# Recognizing a Helical Face on HPr: A Nanobody Case Study

The target is the phosphocarrier protein HPr from *Collinsella*, a small bacterial protein that relays phosphate during sugar uptake. The binder is a nanobody, a single antibody domain that reads its target through three loops, CDR1 to CDR3. Every structure and every change in binding described here is a computational model's prediction; none was observed in an experiment.

Target sequence: MYSKTTTIVNASGLHARPAAVFAKQAGAYESKVTIRNITKASSALDATSMLSIMMLAAKQGDEVEIAAEGADEEKAVDELVQLLEDGCGE

Starting nanobody: QVQLVESGGGLVQAGGSLRLSCAASRSISGIVEMGWYRQAPGKQRELVADIDIFGDTNYADSVKGRFTIARDNAKNTAYLQMNSLKPEDTAVYYCNALIYDEDVRDLWGQGTQVTVSS

In silico complex, binder last:
Amino acid sequence: MYSKTTTIVNASGLHARPAAVFAKQAGAYESKVTIRNITKASSALDATSMLSIMMLAAKQGDEVEIAAEGADEEKAVDELVQLLEDGCGE
Amino acid sequence: QVQLVESGGGLVQAGGSLRLSCAASRSISGIVEMGWYRQAPGKQRELVADIDIFGDTNYADSVKGRFTIARDNAKNTAYLQMNSLKPEDTAVYYCNALIYDEDVRDLWGQGTQVTVSS
């Protein structure tokens, strides 16, 4: 298991568009990927579910944790953290 | 082929109101967000407002308190009520739908002109 934390940069948080981008990429890895909102003390949710990501209610400045378990867990976490830090295409 | 069709644009005096409508030309599944963008001559297209399938909205700071976005889920239709219009609101307004199915993709309308005279 491998995990990292990062800060949400999107002005409107992980709303529909960035959530869709993140979920799509999270589904491309072999590992099981989860995300949780540390700032709001959420449980870890399926990172491949756009609806789960939106339910995190992650706003700009919130800390989130990305965790993965599997053969490509380090690649998955590192790339998804970078995707979040890049604003998921926003 | 599905298209978004905007209506309700036109010429209006400053302080006036317009209501834009956007509807799909045929039934679409997978829409997770609808929104309005605008582009003035020589400027980049900018977000005006969007609304997701949960009814959560976002607005550009320049339109907050003056514009209201709404959607009719049964018809896959979005509306933009524009009140207290200013000359700086003059632009082509584009409807957008964000579709999440096997891919993440945007569907765009061809745009409707809004002109606000002083």
């Amino acid at each position: 298991m491998y995990s990292k934390t990062t800060t949400i940069v999107n002005a409107s948080g992980l709303h529909a568009r960035p959530a869709a981008v993140f979920a799509k990429q999270a589904g491309a890895y072999e590992s099981k990927v989860t995300i949780r909102n540390i700032t709001k003390a959420s449980s870890a949710l399926d990172a491949t579910s756009m609806l789960s990501i939106m339910m995190l209610a992650a706003k700009q400045g919130d800390e989130v944790e990305i965790a993965a378990e599997g053969a490509d867990e380090e690649k998955a976490v590192d790339e998804l953290v970078q995707l979040l830090e890049d604003g998921c295409g926003e | 082929q599905v298209q978004l069709v905007e209506s309700g644009g036109g010429l209006v005096q400053a302080g006036g109101s317009l209501r834009l409508s956007c509807a799909a030309s045929r039934s679409i599944s997978g829409i997770v967000e609808m929104g309005w963008y605008r582009q003035a001559p020589g400027k980049q297209r900018e977000l005006v407002a969007d609304i997701d399938i949960f009814g959560d909205t976002n607005y550009a700071d320049s339109v907050k308190g003056r514009f209201t976005i709404a959607r009719d889920n049964a018809k896959n239709t979005a509306y933009l009520q524009m009140n207290s219009l200013k000359p700086e609101d003059t632009a082509v307004y584009y409807c957008n739908a964000l579709i999440y199915d096997e891919d993440v993709r945007d569907l765009w309308g061809q745009g409707t002109q809004v002109t606000v005279s002083s």

Numbering runs sequentially along each chain as shown.

The site poses a mixed chemical problem. Target helices offer a greasy surface of Ala16, Ala20, Met50, Leu51, Met54 and Met55, interrupted by the positive charge of Arg17. Nearby loops add Ser12, His15 and Lys59, which are polar. A binder must therefore cover flexible, nonpolar side chains while satisfying charged and hydrogen-bonding groups at the margins.

In the starting model, CDR1 places Val32 on the target's Met50 and Glu33 on its Ala16. CDR2 covers the Met54 region, and CDR3 spans Arg17, Ala20 and Lys24. Each mutant below is compared with the incumbent, the best design so far.

## Asp52Tyr + Ile53Leu

Both replacements fall in CDR2. In the incumbent, Asp52 packs against the target's Met54, while Ile53 only grazes its Leu51. Model says Asp52Tyr + Ile53Leu weakens the interface with the target, so the incumbent stays. The mutant has no pose reliable enough to interpret, and the contacts cannot explain the loss or divide it between the two positions.

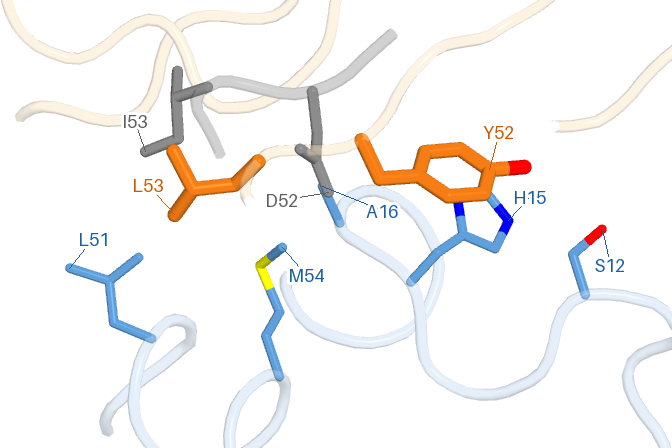
Asp52Tyr + Ile53Leu, with the old side chains in gray, the new ones in orange and target residues, including Leu51 and Met54, in blue. Here and below, any dashes link polar atoms that lie close in one sampled model; only those that persist from model to model count as bonds in the text.

## Phe54Ile + Asp106Tyr

Phe54, in CDR2, lies on the target's Leu51 and Met54. Asp106, in CDR3, forms a salt bridge with the target's Arg17. Introduced into the incumbent, the pair produces a large predicted loss in binding and is dropped. No trustworthy pose shows the new contacts. Tyrosine is neutral and cannot replace aspartate's salt bridge, which may contribute, but the loss of the aromatic ring at 54 is an equally open suspect.

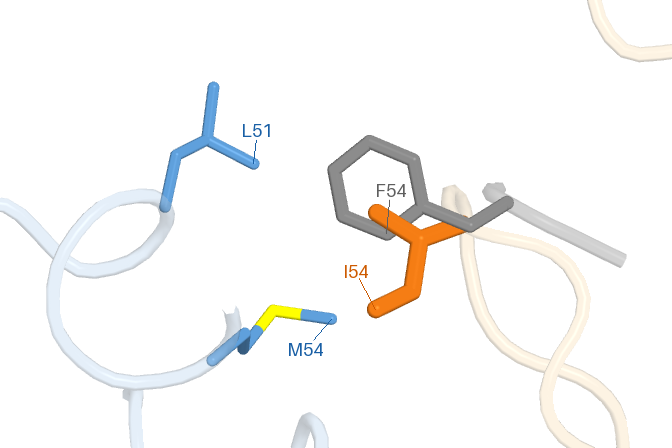
The Phe54Ile replacement beside the target's Leu51 and Met54.

## Asn58Lys + Glu102Pro

Asn58, in CDR2, hydrogen-bonds to the target's Ser12. Glu102, in CDR3, uses its backbone to hydrogen-bond to Lys24. Benchmarked against the incumbent, the Asn58Lys + Glu102Pro mutant ranks lower for predicted binding, and the incumbent stands. Again the model gives no dependable pose. Proline restricts the backbone, which could disturb a contact made by the backbone itself, but the effect of lysine is not separated from it.

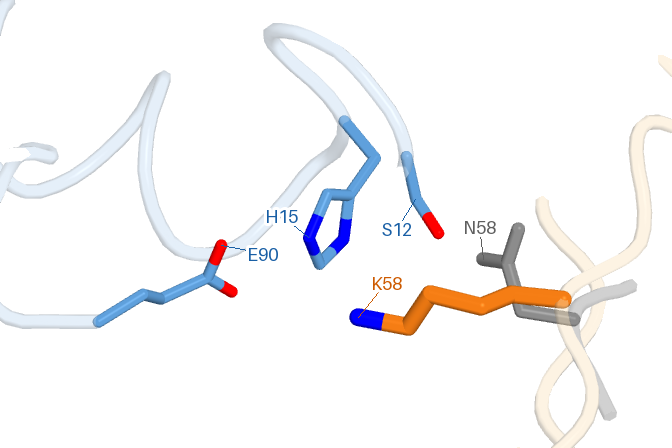
The Asn58Lys replacement near the target's Ser12, His15 and Glu90.

## Asn58Thr + Asp106Glu

The same Asn58 hydrogen bond to Ser12 and Asp106 salt bridge to Arg17 are at stake. Model says Asn58Thr + Asp106Glu leaves the interface with the target about as strong as before, and the pair is not carried forward.

Thr58 packs on Ser12 and hydrogen-bonds to Lys59; Glu106 keeps the salt bridge and also packs on Arg17. The pose shifts. Glu33 gains a hydrogen bond to the backbone of Ala16, Phe54 reaches Met55, and Asp56 pairs with Lys59. In exchange, Asn96 loses Arg17, Tyr100 loses Ala20, and the Glu102 backbone loses Lys24. Both replacements are chemically mild, which may be why the gains and losses roughly balance.

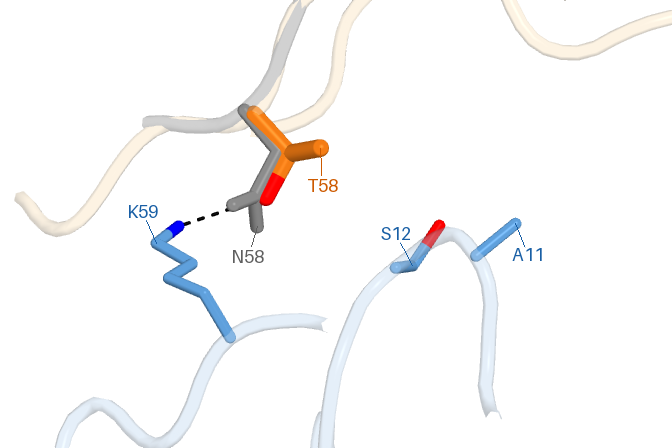
The Asn58Thr replacement near the target's Ala11, Ser12 and Lys59, with the old binder laid onto the new pose.

## Val104Leu

Val104, in CDR3, packs on the target's Ala20 and Lys24. Introduced into the incumbent, Val104Leu produces a predicted gain in binding, so Leu104 is carried forward.

Leu104 packs on Arg17 and Ala20. The contacts elsewhere change exactly as they did in the preceding mutant, which only matched its incumbent, so that rearrangement alone does not account for the gain. Leucine's larger nonpolar side chain is a plausible contributor.

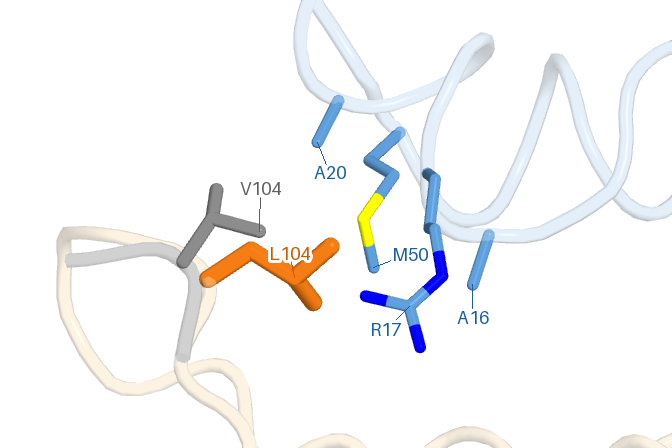
The Val104Leu replacement near the target's Ala16, Arg17, Ala20 and Met50, with the old binder laid onto the new pose.

## Thr57Asp + Leu104Tyr

Thr57, in CDR2, makes a backbone hydrogen bond to the target's Lys59, and Leu104 packs on Arg17 and Ala20. Benchmarked against the incumbent, the Thr57Asp + Leu104Tyr mutant ranks lower for predicted binding; Thr57 and Leu104 remain.

Asp57 holds no lasting target contact. Tyr104 leaves Arg17 for Val21 while keeping Ala20, and Leu98 gains Ala16. Tyrosine is bulkier and more polar than leucine, so it may suit this spot less well, though the change at 57 could also be responsible.

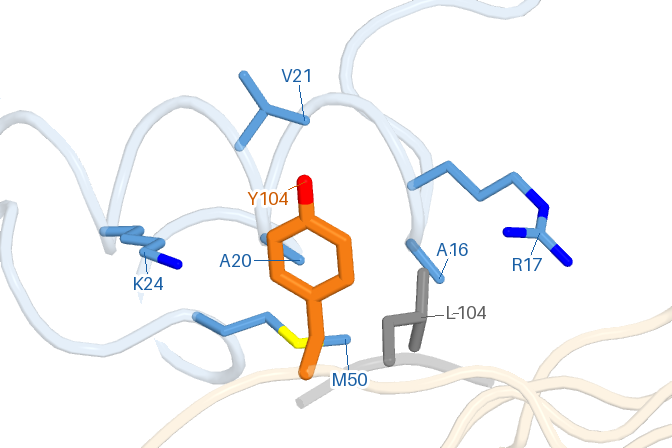
The Leu104Tyr replacement near target residues including Arg17, Ala20 and Val21.

## Phe54Trp

In the current model, Phe54 packs on the target's Leu51, Met54 and Met55. Model says Phe54Trp weakens the interface with the target, and Phe54 is retained.

Trp54 still covers Leu51 and Met54 but not Met55. Elsewhere, Glu33 loses its hydrogen bond to the Ala16 backbone, Asp56 its salt bridge with Lys59, and Asn58 its packing on Ser12. Tryptophan's larger ring system may be too big to fit here without disturbing its neighbors.

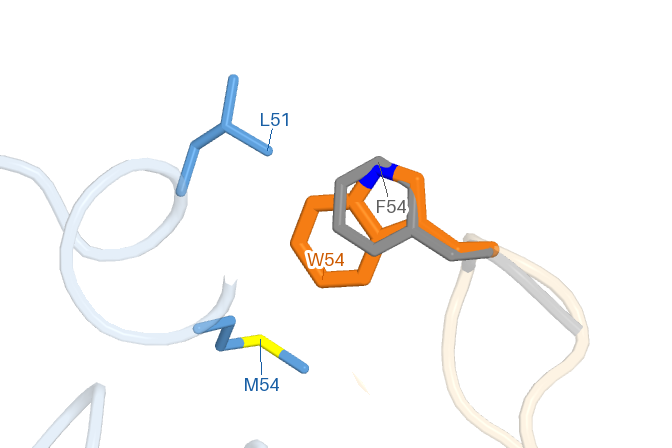
The Phe54Trp replacement beside the target's Leu51 and Met54, with the old binder laid onto the new pose.

## Asp56Ser + Tyr100Trp

Asp56, in CDR2, forms a salt bridge with the target's Lys59. Tyr100, in CDR3, packs on Met50. Introduced into the incumbent, Asp56Ser + Tyr100Trp produces a predicted gain in binding, and both replacements are carried forward.

Ser56 hydrogen-bonds to Lys59, and Trp100 still packs on Met50. Tryptophan offers a broader aromatic surface to the methionine, which may help, but the two changes were not tested apart.

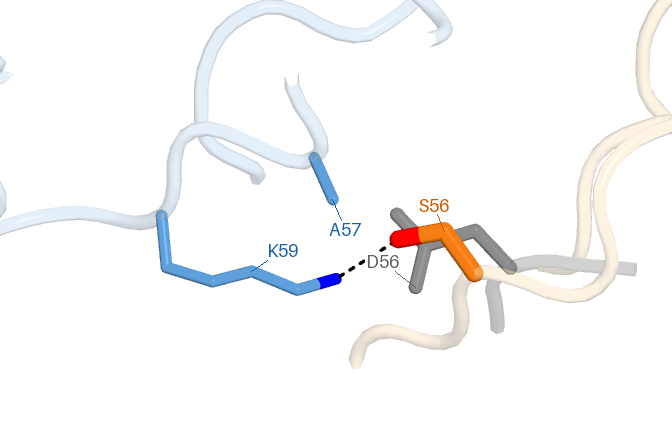
The Asp56Ser replacement near the target's Ala57 and Lys59.

## Ile53Leu + Leu104Val

Ile53 merely brushes the target's Leu51, whereas Leu104 packs on Ala16 and Arg17. Benchmarked against the incumbent, the Ile53Leu + Leu104Val mutant ranks lower for predicted binding, and neither replacement is kept.

Leu53 touches Leu51 as lightly as isoleucine did. Val104 packs only on Ala20, although Val32 gains Ala16. The smaller valine probably covers less of the helix, a reading that agrees with the earlier Val104Leu result.

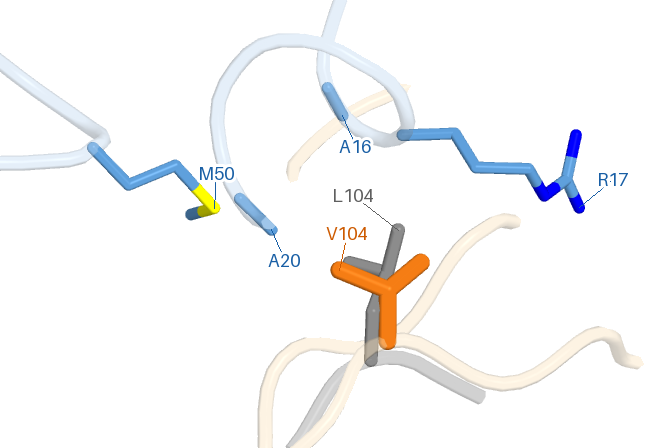
The Leu104Val replacement near the target's Ala16, Arg17, Ala20 and Met50.

## Phe54Trp + Asn58Tyr

Phe54 packs on the target's Leu51, Met54 and Met55. The Asn58 side chain hydrogen-bonds to the Ser12 backbone and to Lys59, and also packs on Ser12. Model says Phe54Trp + Asn58Tyr weakens the interface with the target; the incumbent is unchanged.

Trp54 keeps all three of its neighbors. Tyr58 packs on Ala11 and Ser12, but the hydrogen bonds of asparagine are gone. Their loss may matter, although tryptophan also scored a loss when introduced alone.

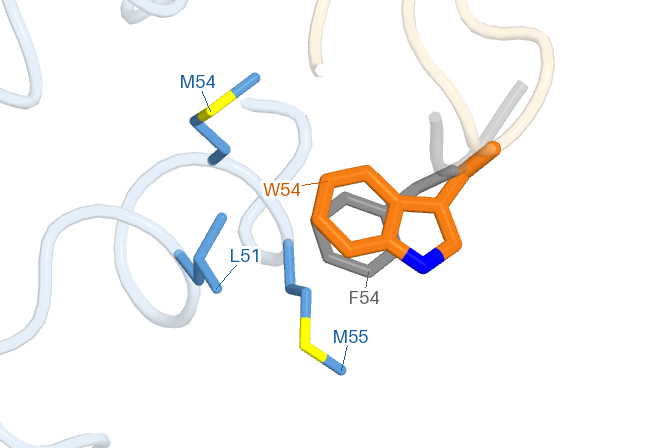
The Phe54Trp replacement beside the target's Leu51, Met54 and Met55.

## Val32Tyr

Val32, in CDR1, packs on the target's Met50 and Met54. Introduced into the incumbent, Val32Tyr produces a large predicted loss in binding, so Val32 stays.

Tyr32 packs on Met50 and Leu51, and Leu104 gains Met50. Three hydrogen bonds vanish, however: Glu33 to the Ala16 backbone, the Thr57 backbone to Lys59, and Asn58 to the Ser12 backbone. Tyrosine is much larger than valine, and its bulk may upset the surrounding fit.

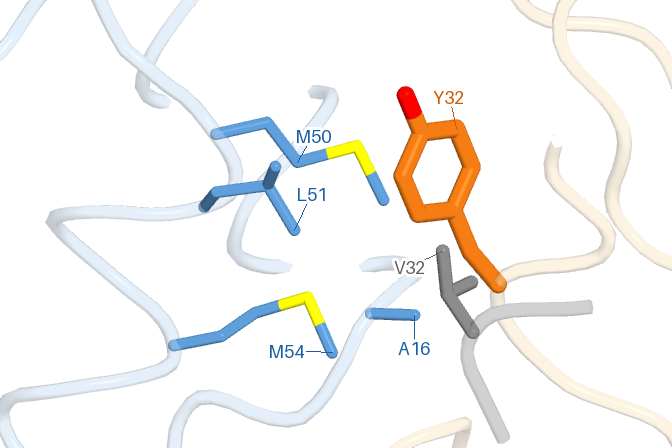
The Val32Tyr replacement near the target's Ala16, Met50, Leu51 and Met54.

## Phe54Ile

Here isoleucine is tested alone against a phenylalanine that packs on the target's Leu51, Met54 and Met55. Benchmarked against the incumbent, the Phe54Ile mutant ranks far lower for predicted binding and is set aside.

Ile54 retains only Met54. Glu33 loses its contacts with His15 and the Ala16 backbone, and Ser56 loses Lys59. New contacts from Asn58 to Ser12, Asn96 to Arg17 and Trp100 to Ala20 do not compensate. Isoleucine is smaller and lacks an aromatic ring, which probably leaves the methionines less well covered.

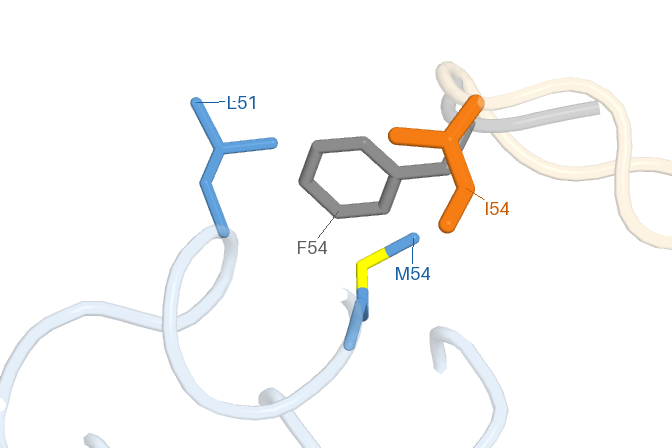
The Phe54Ile replacement beside the target's Leu51 and Met54, with the old binder laid onto the new pose.

## Phe54Leu + Ser56Gly

Phe54 covers the target's Leu51, Met54 and Met55, while Ser56 hydrogen-bonds to Lys59. Model says Phe54Leu + Ser56Gly weakens the interface with the target, and both original residues remain.

Leu54 keeps only Met54, and Gly56 has no lasting contact. Glu33 exchanges its contacts with His15 and the Ala16 backbone for a salt bridge with Arg17; Asp52 gains Ala16, and Asn58 hydrogen-bonds to Ser12. Glycine has no side chain with which to replace serine's hydrogen bond, but leucine's share of the loss is unresolved.

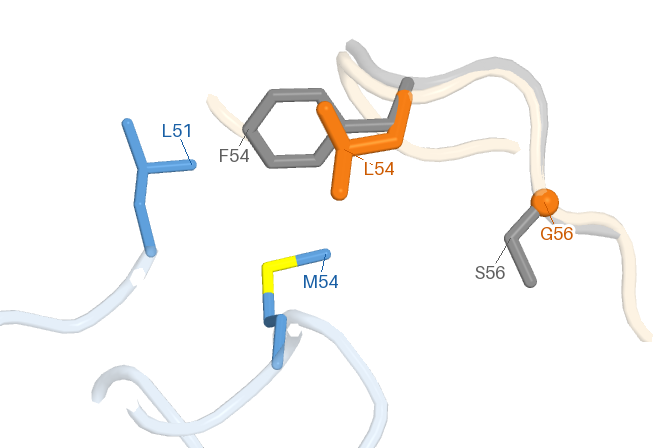
Phe54Leu + Ser56Gly, shown with the target's Leu51 and Met54 and with the old binder laid onto the new pose.

## Leu98Phe + Asp103Thr

Both positions lie in CDR3. Leu98 packs on the target's Arg17, and Asp103 forms a salt bridge with Lys24. Introduced into the incumbent, Leu98Phe + Asp103Thr produces a predicted gain in binding, and both replacements are carried forward.

Phe98 packs on Ala16 as well as Arg17, while Thr103 makes no lasting contact. The gain therefore appears despite a lost salt bridge. Phenylalanine's larger surface is a likely contributor, though the pair was not separated.

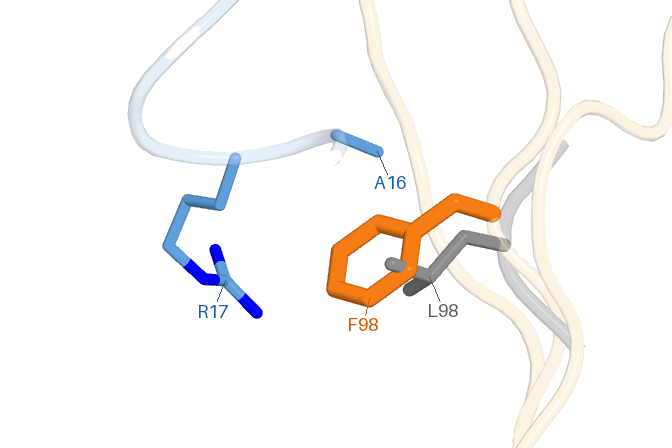
The Leu98Phe replacement beside the target's Ala16 and Arg17.

## Asn58Arg + Glu102Leu

Asn58 hydrogen-bonds to the target's Ser12 backbone and to Lys59, and packs on Ser12. Glu102 has no steady target contact. Benchmarked against the incumbent, the Asn58Arg + Glu102Leu mutant ranks far lower for predicted binding, and the incumbent stands.

Arg58 hydrogen-bonds to and packs on both Ser12 and His15, while Leu102 grazes Lys24. The pose shifts: Phe98 and Trp100 gain Ala20 and Leu104 gains Val21, but Val32 loses Met54 and Glu33 loses His15 and the Ala16 backbone. Arginine's size and charge may force this shift, but the pair leaves that uncertain.

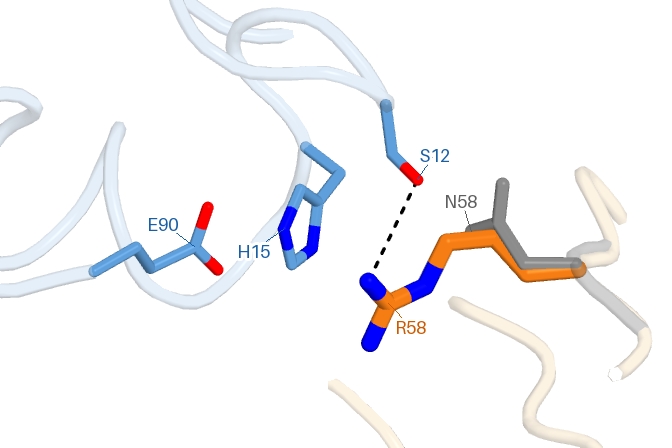
The Asn58Arg replacement near the target's Ser12, His15 and Glu90, with the old binder laid onto the new pose.

## Phe54Leu + Glu102Leu

Phe54 now packs on the target's Met54 and Met55; Glu102 still has no steady partner. Model says Phe54Leu + Glu102Leu greatly weakens the interface with the target, and neither replacement is kept.

Leu54 holds only Met54, and Leu102 finds no steady contact. In the shifted pose, Asn96 gains Arg17, and Phe98 and Trp100 gain Ala20. Val32 loses Met54, Glu33 the Ala16 backbone, and Ser56 Lys59. The missing aromatic ring is a plausible cause, but this pair does not isolate it.

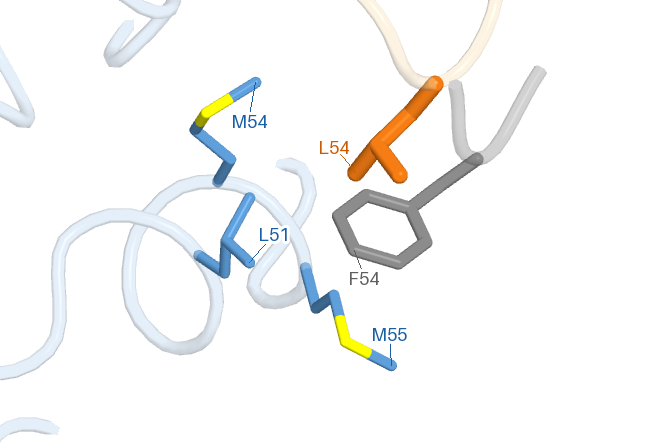
The Phe54Leu replacement beside the target's Leu51, Met54 and Met55.

## Asn58Arg

Arginine is now tested alone in place of the asparagine that binds the target's Ser12 and Lys59. Introduced into the incumbent, Asn58Arg produces a large predicted loss in binding, so Asn58 stays.

Arg58 packs on Ser12 and His15 but sits close to Arg17, a like charge. The pose shifts again: Glu33 and Asn96 engage Arg17 and Trp100 gains Ala20, while Val32 loses Met54 and Glu33 loses His15 and the Ala16 backbone. Repulsion between the two arginines is a reasonable inference.

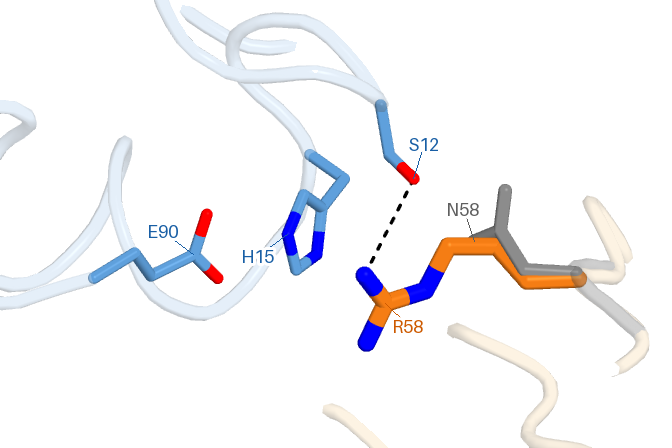
The Asn58Arg replacement near the target's Ser12, His15 and Glu90, with the old binder laid onto the new pose.

## Phe54Leu

Leucine alone replaces the phenylalanine that packs on the target's Met54 and Met55. Benchmarked against the incumbent, the Phe54Leu mutant ranks far lower for predicted binding, and Phe54 is retained.

Leu54 packs on Leu51 and Met54. As the pose shifts, Glu33 gains a salt bridge with Arg17, Ile53 gains Leu51, and Asn58 hydrogen-bonds to Ser12; Val32 loses Met54, and Glu33 loses His15 and the Ala16 backbone. Since leucine is nonpolar too, greasiness alone seems insufficient; the aromatic ring's size and shape probably matter.

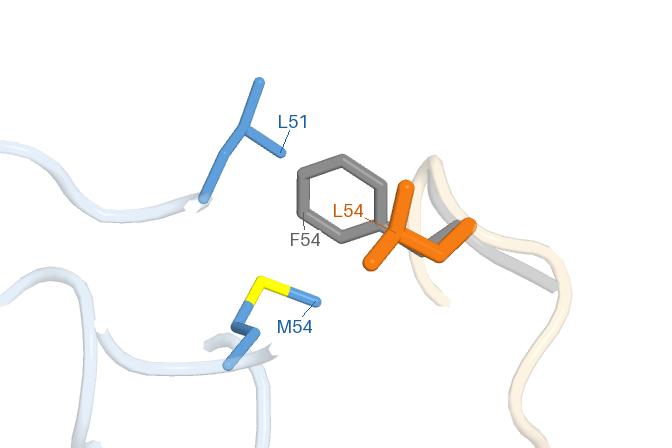
The Phe54Leu replacement beside the target's Leu51 and Met54, with the old binder laid onto the new pose.

## Leu104Thr

Leu104 packs on the target's Ala16, Arg17, Ala20 and Met50. Model says Leu104Thr greatly weakens the interface with the target, and Leu104 remains.

Thr104 only skims Ala20, while Asn96 gains a hydrogen bond to Arg17. Threonine is smaller and more polar than leucine, so it probably covers this nonpolar patch poorly.

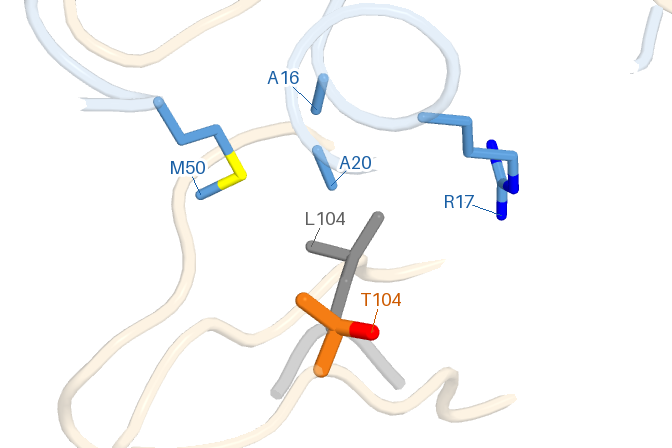
The Leu104Thr replacement near the target's Ala16, Arg17, Ala20 and Met50.

## The Resulting Design

The overall best design carries Val104Leu, Asp56Ser, Tyr100Trp, Leu98Phe and Asp103Thr. Its predicted binding ranks far above that of the starting nanobody, although the model is only moderately confident in the interface.

Final nanobody: QVQLVESGGGLVQAGGSLRLSCAASRSISGIVEMGWYRQAPGKQRELVADIDIFGSTNYADSVKGRFTIARDNAKNTAYLQMNSLKPEDTAVYYCNAFIWDETLRDLWGQGTQVTVSS

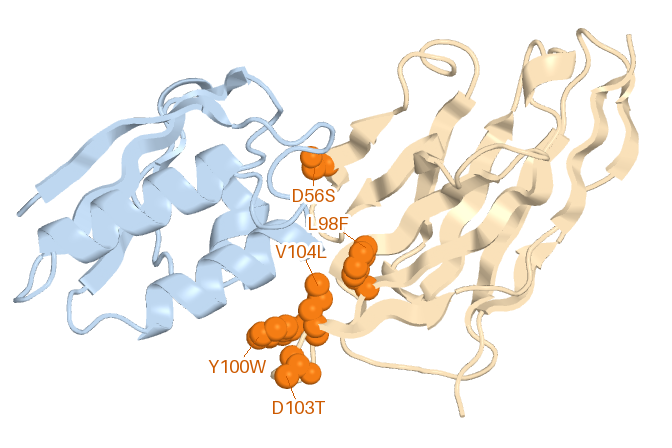
The whole final complex, with the target in pale blue, the binder in pale orange and the side chains that differ from the start as orange spheres.

## What This Target Wants from a Binder

The predictions favor a nonpolar core with polar contacts around it. Position 54 most clearly needs phenylalanine: tryptophan, isoleucine and leucine each lose when tested alone. Position 104 favors leucine; threonine alone is much worse, and valine and tyrosine fall short in pairs. Valine suits position 32 far better than tyrosine. Phe98 and Trp100 appear in improved designs, but each arrived with a partner, so their individual value remains open.

At the polar edge, asparagine is the preferred residue at 58, where it reaches Ser12 and Lys59. Arginine there is strongly disfavored, lysine and tyrosine lose in pairs, and threonine merely breaks even alongside Glu106. An acidic residue at 106 can pair with Arg17: glutamate is tolerated in that same pair, whereas tyrosine belongs to a pair that loses heavily. Ser56 can serve Lys59 without a charge, and the backbone of Thr57 reaches the same lysine.

The predictions advise against placing positive charge near Arg17, shrinking or enlarging the ring at 54, or trading leucine at 104 for something smaller or more polar. They also caution against counting contacts: several losing mutants gain new ones, even salt bridges, while disturbing the arrangement around Glu33 and the methionines.